Scientist: A tryptophan on a helix marks this site on the target, a type 1 glutamine amidotransferase-like domain-containing protein from Arthrobacter.

The target's sequence is: MTGTIYLGGGGSEDEEANLWTEAFRPGSHITVWPFAHRALADRQSAGRWISCALERFDPSHIDIWTSPESRVHSDLGAMDIIAIPGGNTFDLLDTLKSSGLLLALRAFLNRGGHVYGGSAGAILMGHDIDIALKADPNDVGLQDTTGMGLLGEADVLPHYTEELLDIARAHHAKSGRSVLCLPEPSGVVVKGGIIRNVGPEPVNIITSTATTTYEMGATWPIGLH

The starting 80-residue minibinder is: SEEEAKRKLDRIRNAKNREEVERAARDFFRFLRKVRDKEIIRELGNELFDALVKKLSPKELMRAVRKEFDDFFKRYIGIF

Backbone model:
Amino acid sequence: MTGTIYLGGGGSEDEEANLWTEAFRPGSHITVWPFAHRALADRQSAGRWISCALERFDPSHIDIWTSPESRVHSDLGAMDIIAIPGGNTFDLLDTLKSSGLLLALRAFLNRGGHVYGGSAGAILMGHDIDIALKADPNDVGLQDTTGMGLLGEADVLPHYTEELLDIARAHHAKSGRSVLCLPEPSGVVVKGGIIRNVGPEPVNIITSTATTTYEMGATWPIGLH
Amino acid sequence: SEEEAKRKLDRIRNAKNREEVERAARDFFRFLRKVRDKEIIRELGNELFDALVKKLSPKELMRAVRKEFDDFFKRYIGIF
């Protein structure tokens, strides 16, 4: 991956402010993908609200995509960053696969594009999204839950609180995949094979037997856990 | 009442200045806190948001009702 991903713990703009400041640079062309919602009204509302929150970063342009099936790969050419807000992770992955936009997203990252994902958008970047079953029903019946795989053998658990520790440990025990646990006021940047916690809260890597805590500013390589 | 919601939305749509819009929006959120059905809250919140984006700039909207809409979108739409 030549591009950069920005993974938020699922907080609001205020809670993820450190991450958003790095991701959303002045003059950027931002495209919002609210595809974790299936209903048009929900995509429109989610897209507009996120766009309102993004205006403080002085973008040159904000697009909201609500009709994924009408899009082709060349439509991504003008974008600097794609923002993927939360919702239902299974709806998100299913929509991206069926529309061809999952392949477009891979190509965008391979040519140096930037992608923000919060909550469901962050889970998408892991090895597998089946960890999302803790919060999201798989109502569409998605069979292949393989994610973007941008963190090696790790999966992502946003909205992390200590009450979720045993769930994260059990996930590793069952799947063999470590869990990057992101509290709502946290975020990480992944670039050049290195993960950096931008804070303000620490993030945890959880396995069935261990917890490793990375404070604000800490870096570690993909695949270390 | 649905009729009350429509009257409050019309107050926003017919408002003549920013102060009237913001007062009507806060009044609508007070009304929403009394509604118990989550699907009705979701529908009304989306309608309120659509009415407000037609009357306020993004910066005005964030200044006036950021916390209310962050809560709404977190609890009833699920984007956070």

Colleague: All the structures and binding effects here are computed, not measured at the bench. Each trial makes replacements in the best binder so far, the incumbent, and is compared with it.

Scientist: What happens to affinity when F80I is introduced?

Colleague: Predicted affinity falls sharply. In the binder's tail, Phe80 lies against the target's Gly11, Ser12, Trp49 and Ile50. Isoleucine keeps only Trp49, and binder Ile79 loses target Ile50. A branched chain seems a poor substitute for the flat ring.

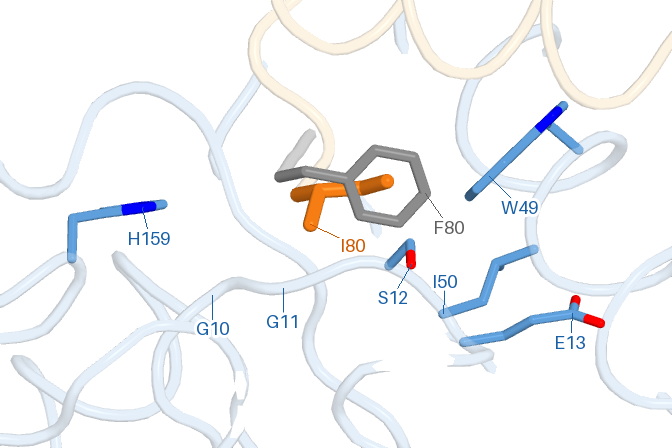
F80I near target Gly11, Ser12, Trp49 and Ile50, with the old side chain gray, the new one orange and target residues blue. Each close-up shows one of several predicted models, with close polar atoms joined by dashes; the description keeps to bonds found in a majority of the models.

Scientist: Verdict on F49K?

Colleague: Highly detrimental, by prediction. Phe49, on binder helix 3, covers the target's Ser45, Arg48 and Trp49. With lysine, no reliable pose emerges, perhaps because a positive charge replaces a nonpolar surface beside that arginine.

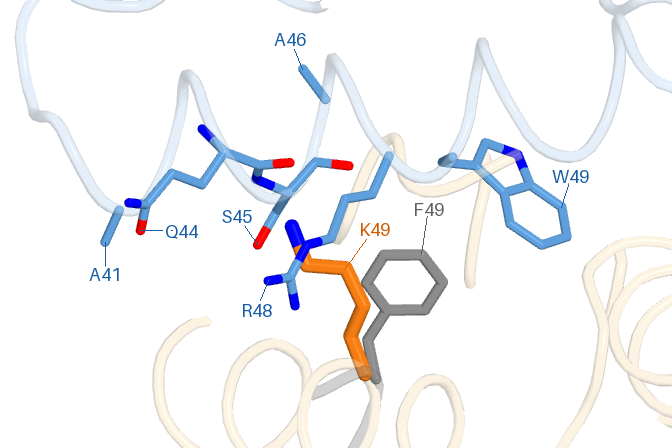
F49K laid onto the earlier pose, by target Ser45, Arg48 and Trp49.

Scientist: Is binding preserved in R42Q/F49L/K74A?

Colleague: No, predicted binding is greatly reduced. The binder gives up the Phe49 ring and the charges that pair Arg42 and Lys74 with target Asp42 and Glu184. Its placement becomes uncertain, and no single replacement can be blamed.

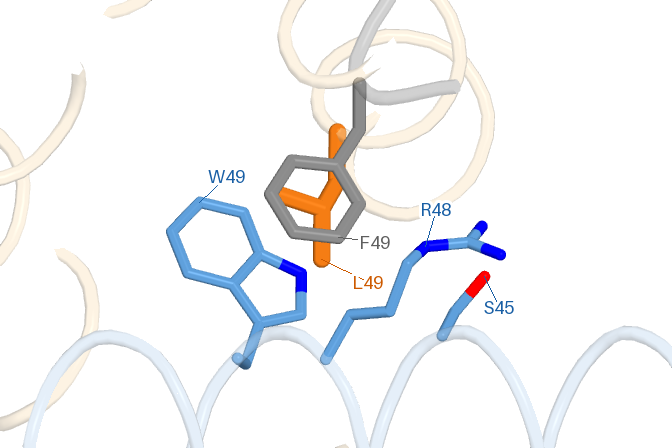
F49L beside target Ser45, Arg48 and Trp49.

Scientist: Does I77F leave binding intact?

Colleague: Yes, and it greatly improves predicted binding, making this the incumbent. Ile77, on binder helix 4, only grazes the target's His37 and Asp42. Phenylalanine settles against both and against Ser45, probably filling space that isoleucine leaves open.

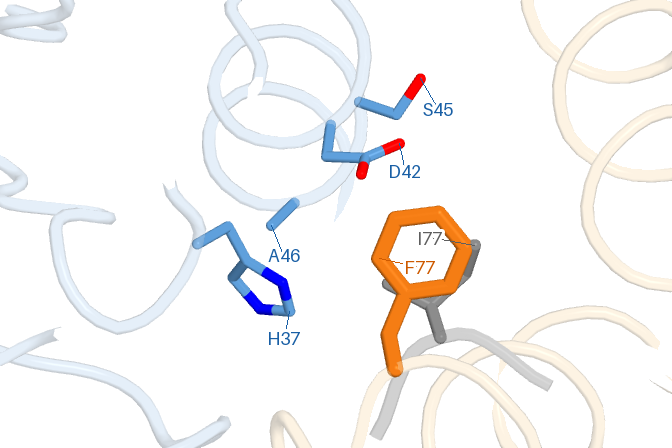
I77F with target His37, Asp42, Ser45 and Ala46.

Scientist: Pick the word for F73W's binding: stronger or weaker?

Colleague: Much weaker, as modelled. Either ring on helix 4 meets the target's Ser45 and Trp49, and binder Lys74 even gains a salt bridge to target Glu15. The contacts don't explain the drop.

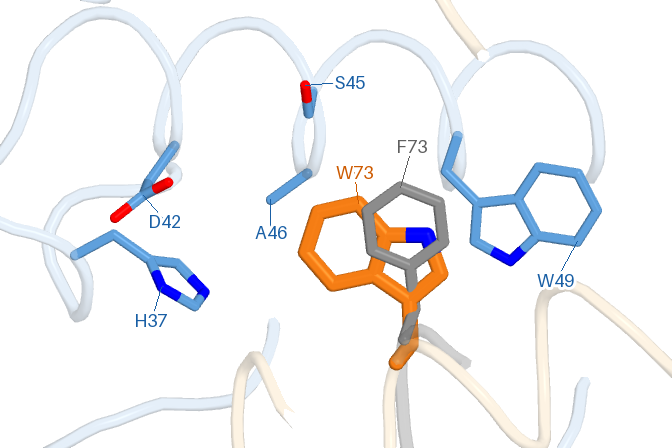
F73W near target Ser45, Ala46 and Trp49.

Scientist: Does F80L tend to improve or spoil binding?

Colleague: It is predicted to spoil it badly. Binder Phe80's close packing and backbone hydrogen bond to target His159 give way to glancing contacts, and binder Ile79 again loses target Ile50. Like isoleucine, leucine appears to have an unsuitable shape here.

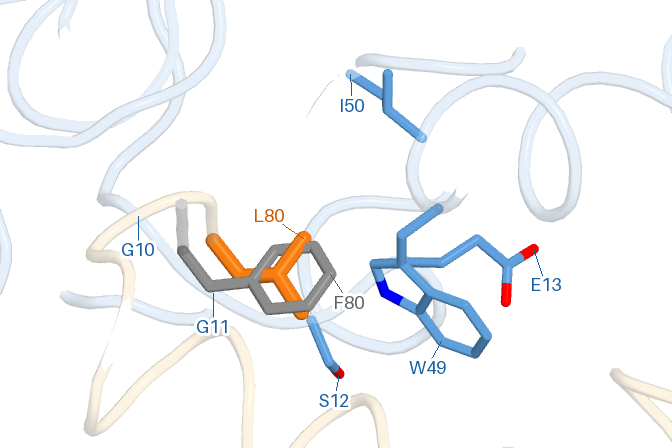
F80L near target Gly11, Ser12, Trp49 and Ile50.

Scientist: What happens to affinity with F69I/D70W/F73L?

Colleague: Computed affinity falls, and the binder shifts. On helix 4, Ile69 and Leu73 still meet target Trp49, but Leu73 lacks the old contact with target Ser45. Position 70 trades a hydrogen bond to Trp49 for packing against the target's Ser12, Glu13 and Trp20. These effects can't be separated.

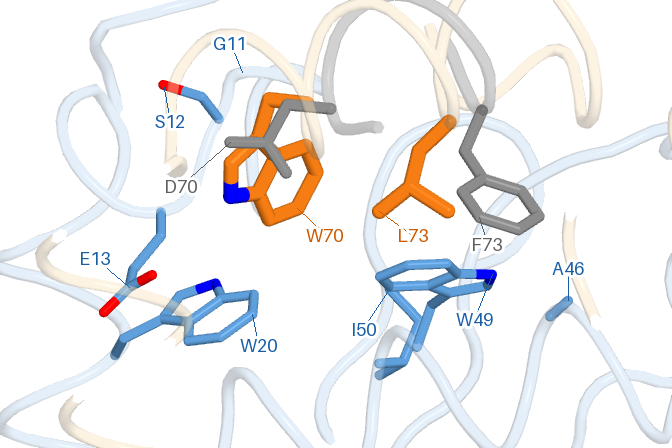
D70W/F73L among target Ser12, Glu13, Trp20 and Trp49.

Scientist: Verdict on R36E/F69L/F80G?

Colleague: Beneficial in the prediction, so all three enter the incumbent. Binder loop position 36 has no lasting contact either way, Leu69 keeps the packing against target Trp49, and Gly80 merely brushes the target around Gly11. Hydrogen bonds to the target's Trp49, Gly87 and His159 disappear, so the contacts don't account for the gain. Evidently Phe80 is dispensable in this combination; perhaps having no side chain is easier to accommodate than an ill-fitting one.

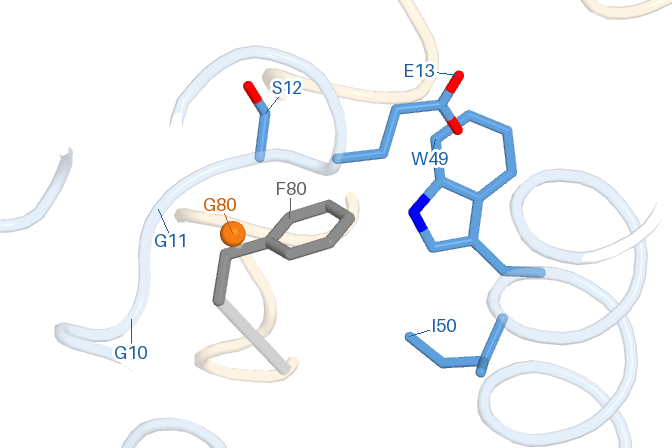
F80G near target Gly10, Gly11, Ser12 and Trp49.

Scientist: Is binding preserved in R42H/R66Y/F73D?

Colleague: No, it's expected to be far weaker, with no dependable pose. The binder loses the arginines that pair with the target's Asp42, Glu13 and Asp14, and a carboxylate replaces the ring against target Trp49. Any of these could contribute.

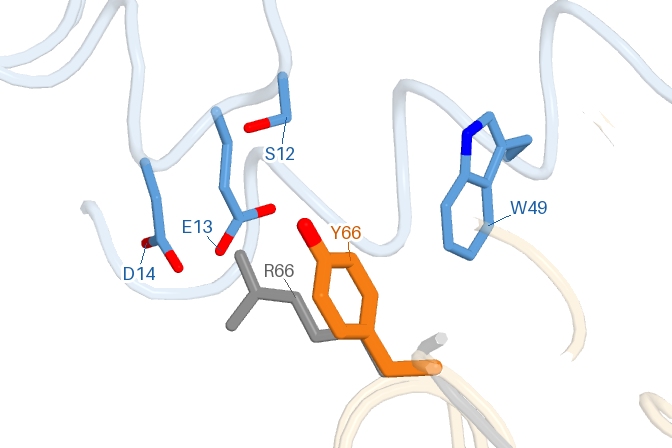
R66Y laid onto the earlier pose, by target Glu13, Asp14 and Trp49.

Scientist: Does L61Y/F73I/I79Q leave binding intact?

Colleague: No, it severely impairs modelled binding, and the pose moves. In the tail, Ile79 nestles among the target's Ala46, Ile50, Pro85 and Gly86, whereas glutamine lies against Gly87. Binder Ile73 loses target Ser45, and Tyr61 reaches target Cys52. Losing the tail's nonpolar anchor is one plausible cause.

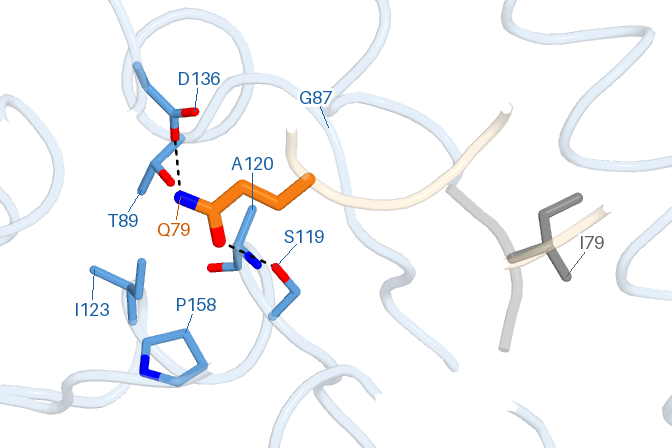
I79Q with the old binder laid onto the new pose, near target Gly87, Thr89 and Ser119.

Scientist: Is binding stronger or weaker with D70Q?

Colleague: Stronger, by prediction, and it becomes the incumbent. On helix 4, Asp70 hardly reaches target Trp49. Glutamine rests against it and hydrogen-bonds to the target's Glu13 and Asp14. A longer, neutral hydrogen-bond donor likely suits that acidic loop better than another negative charge.

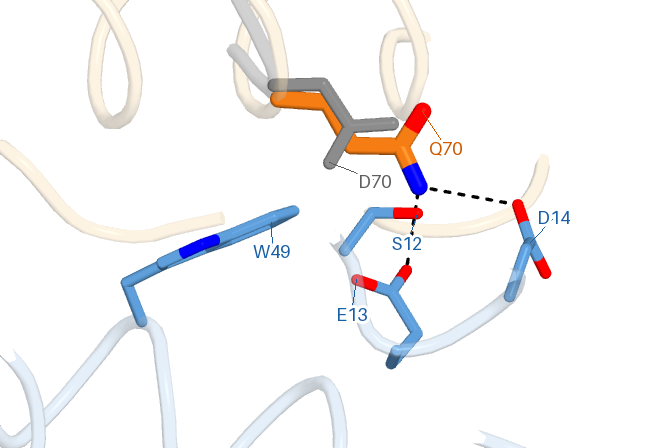
D70Q with target Glu13, Asp14 and Trp49.

Scientist: Would L69F/F73Y/I79F improve or spoil binding?

Colleague: It spoils predicted binding severely. Binder Phe69 and Tyr73 still touch target Trp49, but the pose shifts. Position 73 exchanges target Ser45 for Ile50, and position 79 leaves its nonpolar niche for target His159. The added bulk may not fit, though no replacement is isolated.

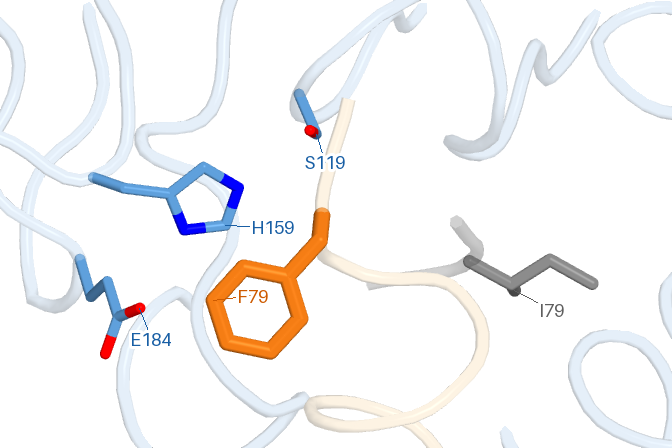
I79F with the old binder laid onto the new pose, near target Ser119, His159 and Glu184.

Scientist: What does D10E/N14R/K59R do to affinity?

Colleague: Predicted affinity holds steady, and the incumbent stays. Positions 10 and 14, on binder helix 1, make no persistent contact before or after. Arg59 on helix 4 gains a salt bridge to target Asp58, while binder Arg42 loses its bridge to target Asp42, possibly an even trade.

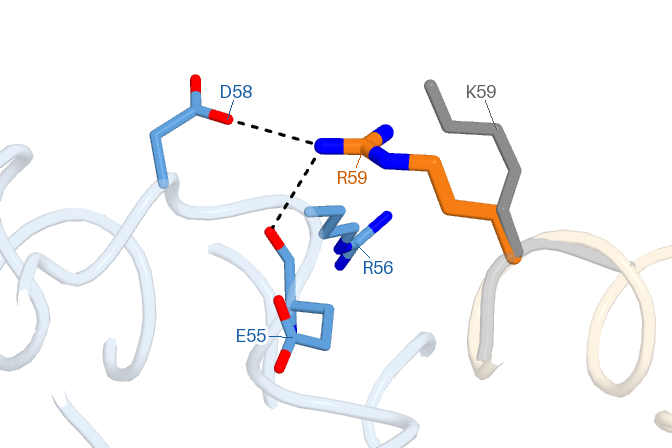
K59R near target Glu55, Arg56 and Asp58.

Scientist: Verdict on D50F?

Colleague: Neutral, as computed, so it isn't kept. On helix 3, a salt bridge to the target's Arg48 gives way to packing against its Gln44 and Ser45, which may compensate.

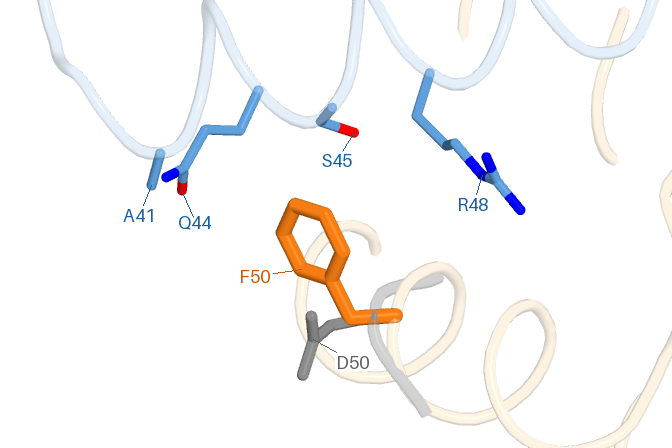
D50F beside target Gln44, Ser45 and Arg48.

Scientist: Is binding preserved with S57T?

Colleague: Yes, essentially preserved in the prediction, and the incumbent stands. Neither serine nor threonine in this binder loop stays in contact with the target.

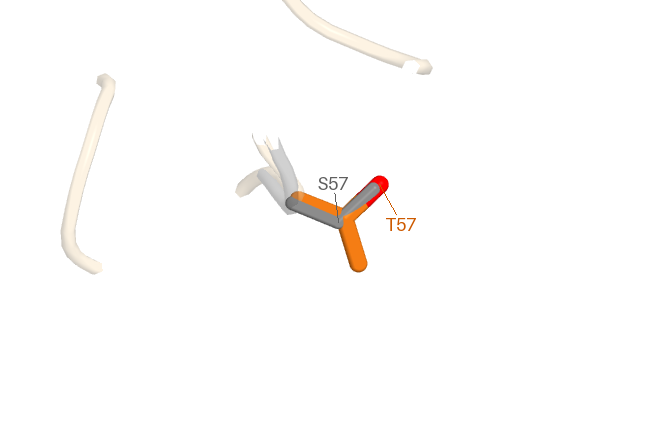
S57T, with no target residue near enough to draw.

Scientist: Does L69G leave binding intact?

Colleague: No, it impairs predicted binding. Binder Leu69 leans on target Trp49, which glycine scarcely reaches. Despite new contacts elsewhere, the salt bridge to target Asp42 also goes. Lost packing is a likely cause, and glycine may loosen helix 4 too.

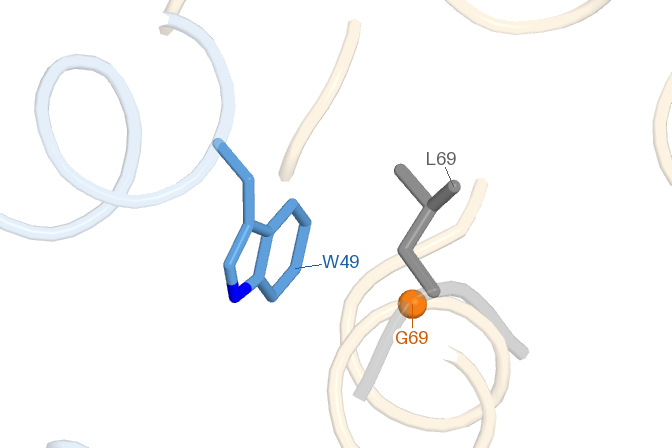
L69G beside target Trp49.

Scientist: Stronger or weaker for I41A/K59R/R63K?

Colleague: Neither; predicted binding is about equal, and none is kept. These positions on binder helices 3 and 4 form no stable target contacts in either version. Binder Ile79 loses target Ile50 without evident cost.

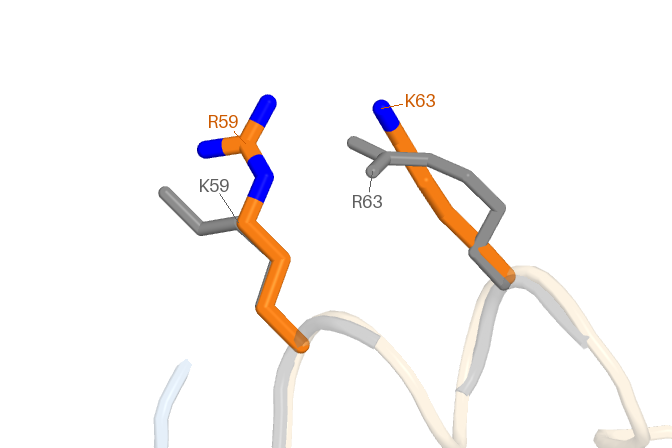
K59R/R63K, with no target residue within drawing range.

Scientist: Does L61I tend to improve or spoil binding?

Colleague: It seems to do neither in the model, so leucine stays. This helix 4 position goes from skimming target Trp49 to skimming target Cys52, which suggests a peripheral role.

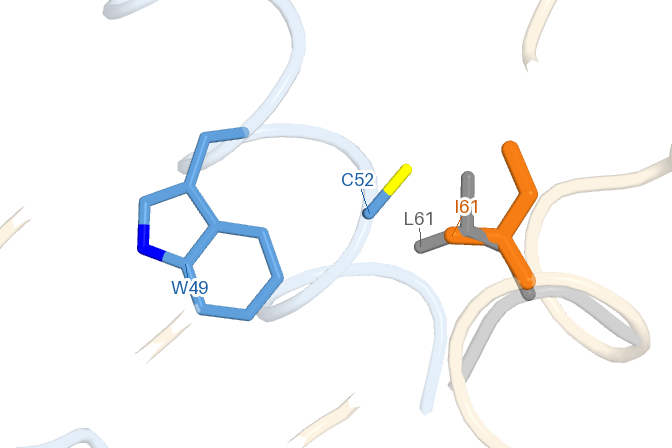
L61I near target Trp49 and Cys52.

Scientist: Which design is best overall?

Colleague: The one carrying R36E/F69L/D70Q/I77F/F80G. It is predicted to bind far better than the start, with a confidently modelled interface.

Its sequence is: SEEEAKRKLDRIRNAKNREEVERAARDFFRFLRKVEDKEIIRELGNELFDALVKKLSPKELMRAVRKELQDFFKRYFGIG

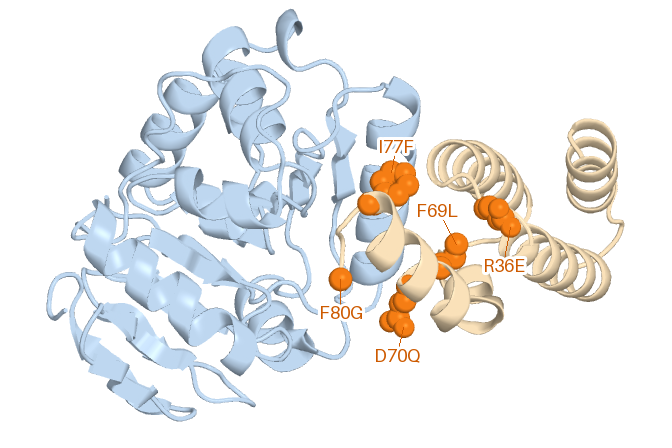
The final complex, with the target pale blue, the binder pale orange and side chains that differ from the start as orange spheres.

Scientist: So what does this target want from a binder?

Colleague: The predictions favor nonpolar side chains around the target's Trp49, supplied by binder Phe49, Met62, Leu69 and Phe73. Nearby, they favor binder Phe77 against target His37, and binder Ile79 by target Ala46 and Pro85. The gains traceable to single replacements come from the ring at 77 and a neutral amide at 70, facing target Glu13 and Asp14. Around this core, binder Arg42, Arg66 and Lys74 pair with target carboxylates, though their individual worth is untested.

The predictions disfavor lysine at binder position 49, glycine at 69, tryptophan at 73, and isoleucine or leucine at 80, where glycine is accepted in combination. Every variant replacing Phe73 or Ile79 fares worse, although Ile79 never changes alone, so keeping both is the cautious choice.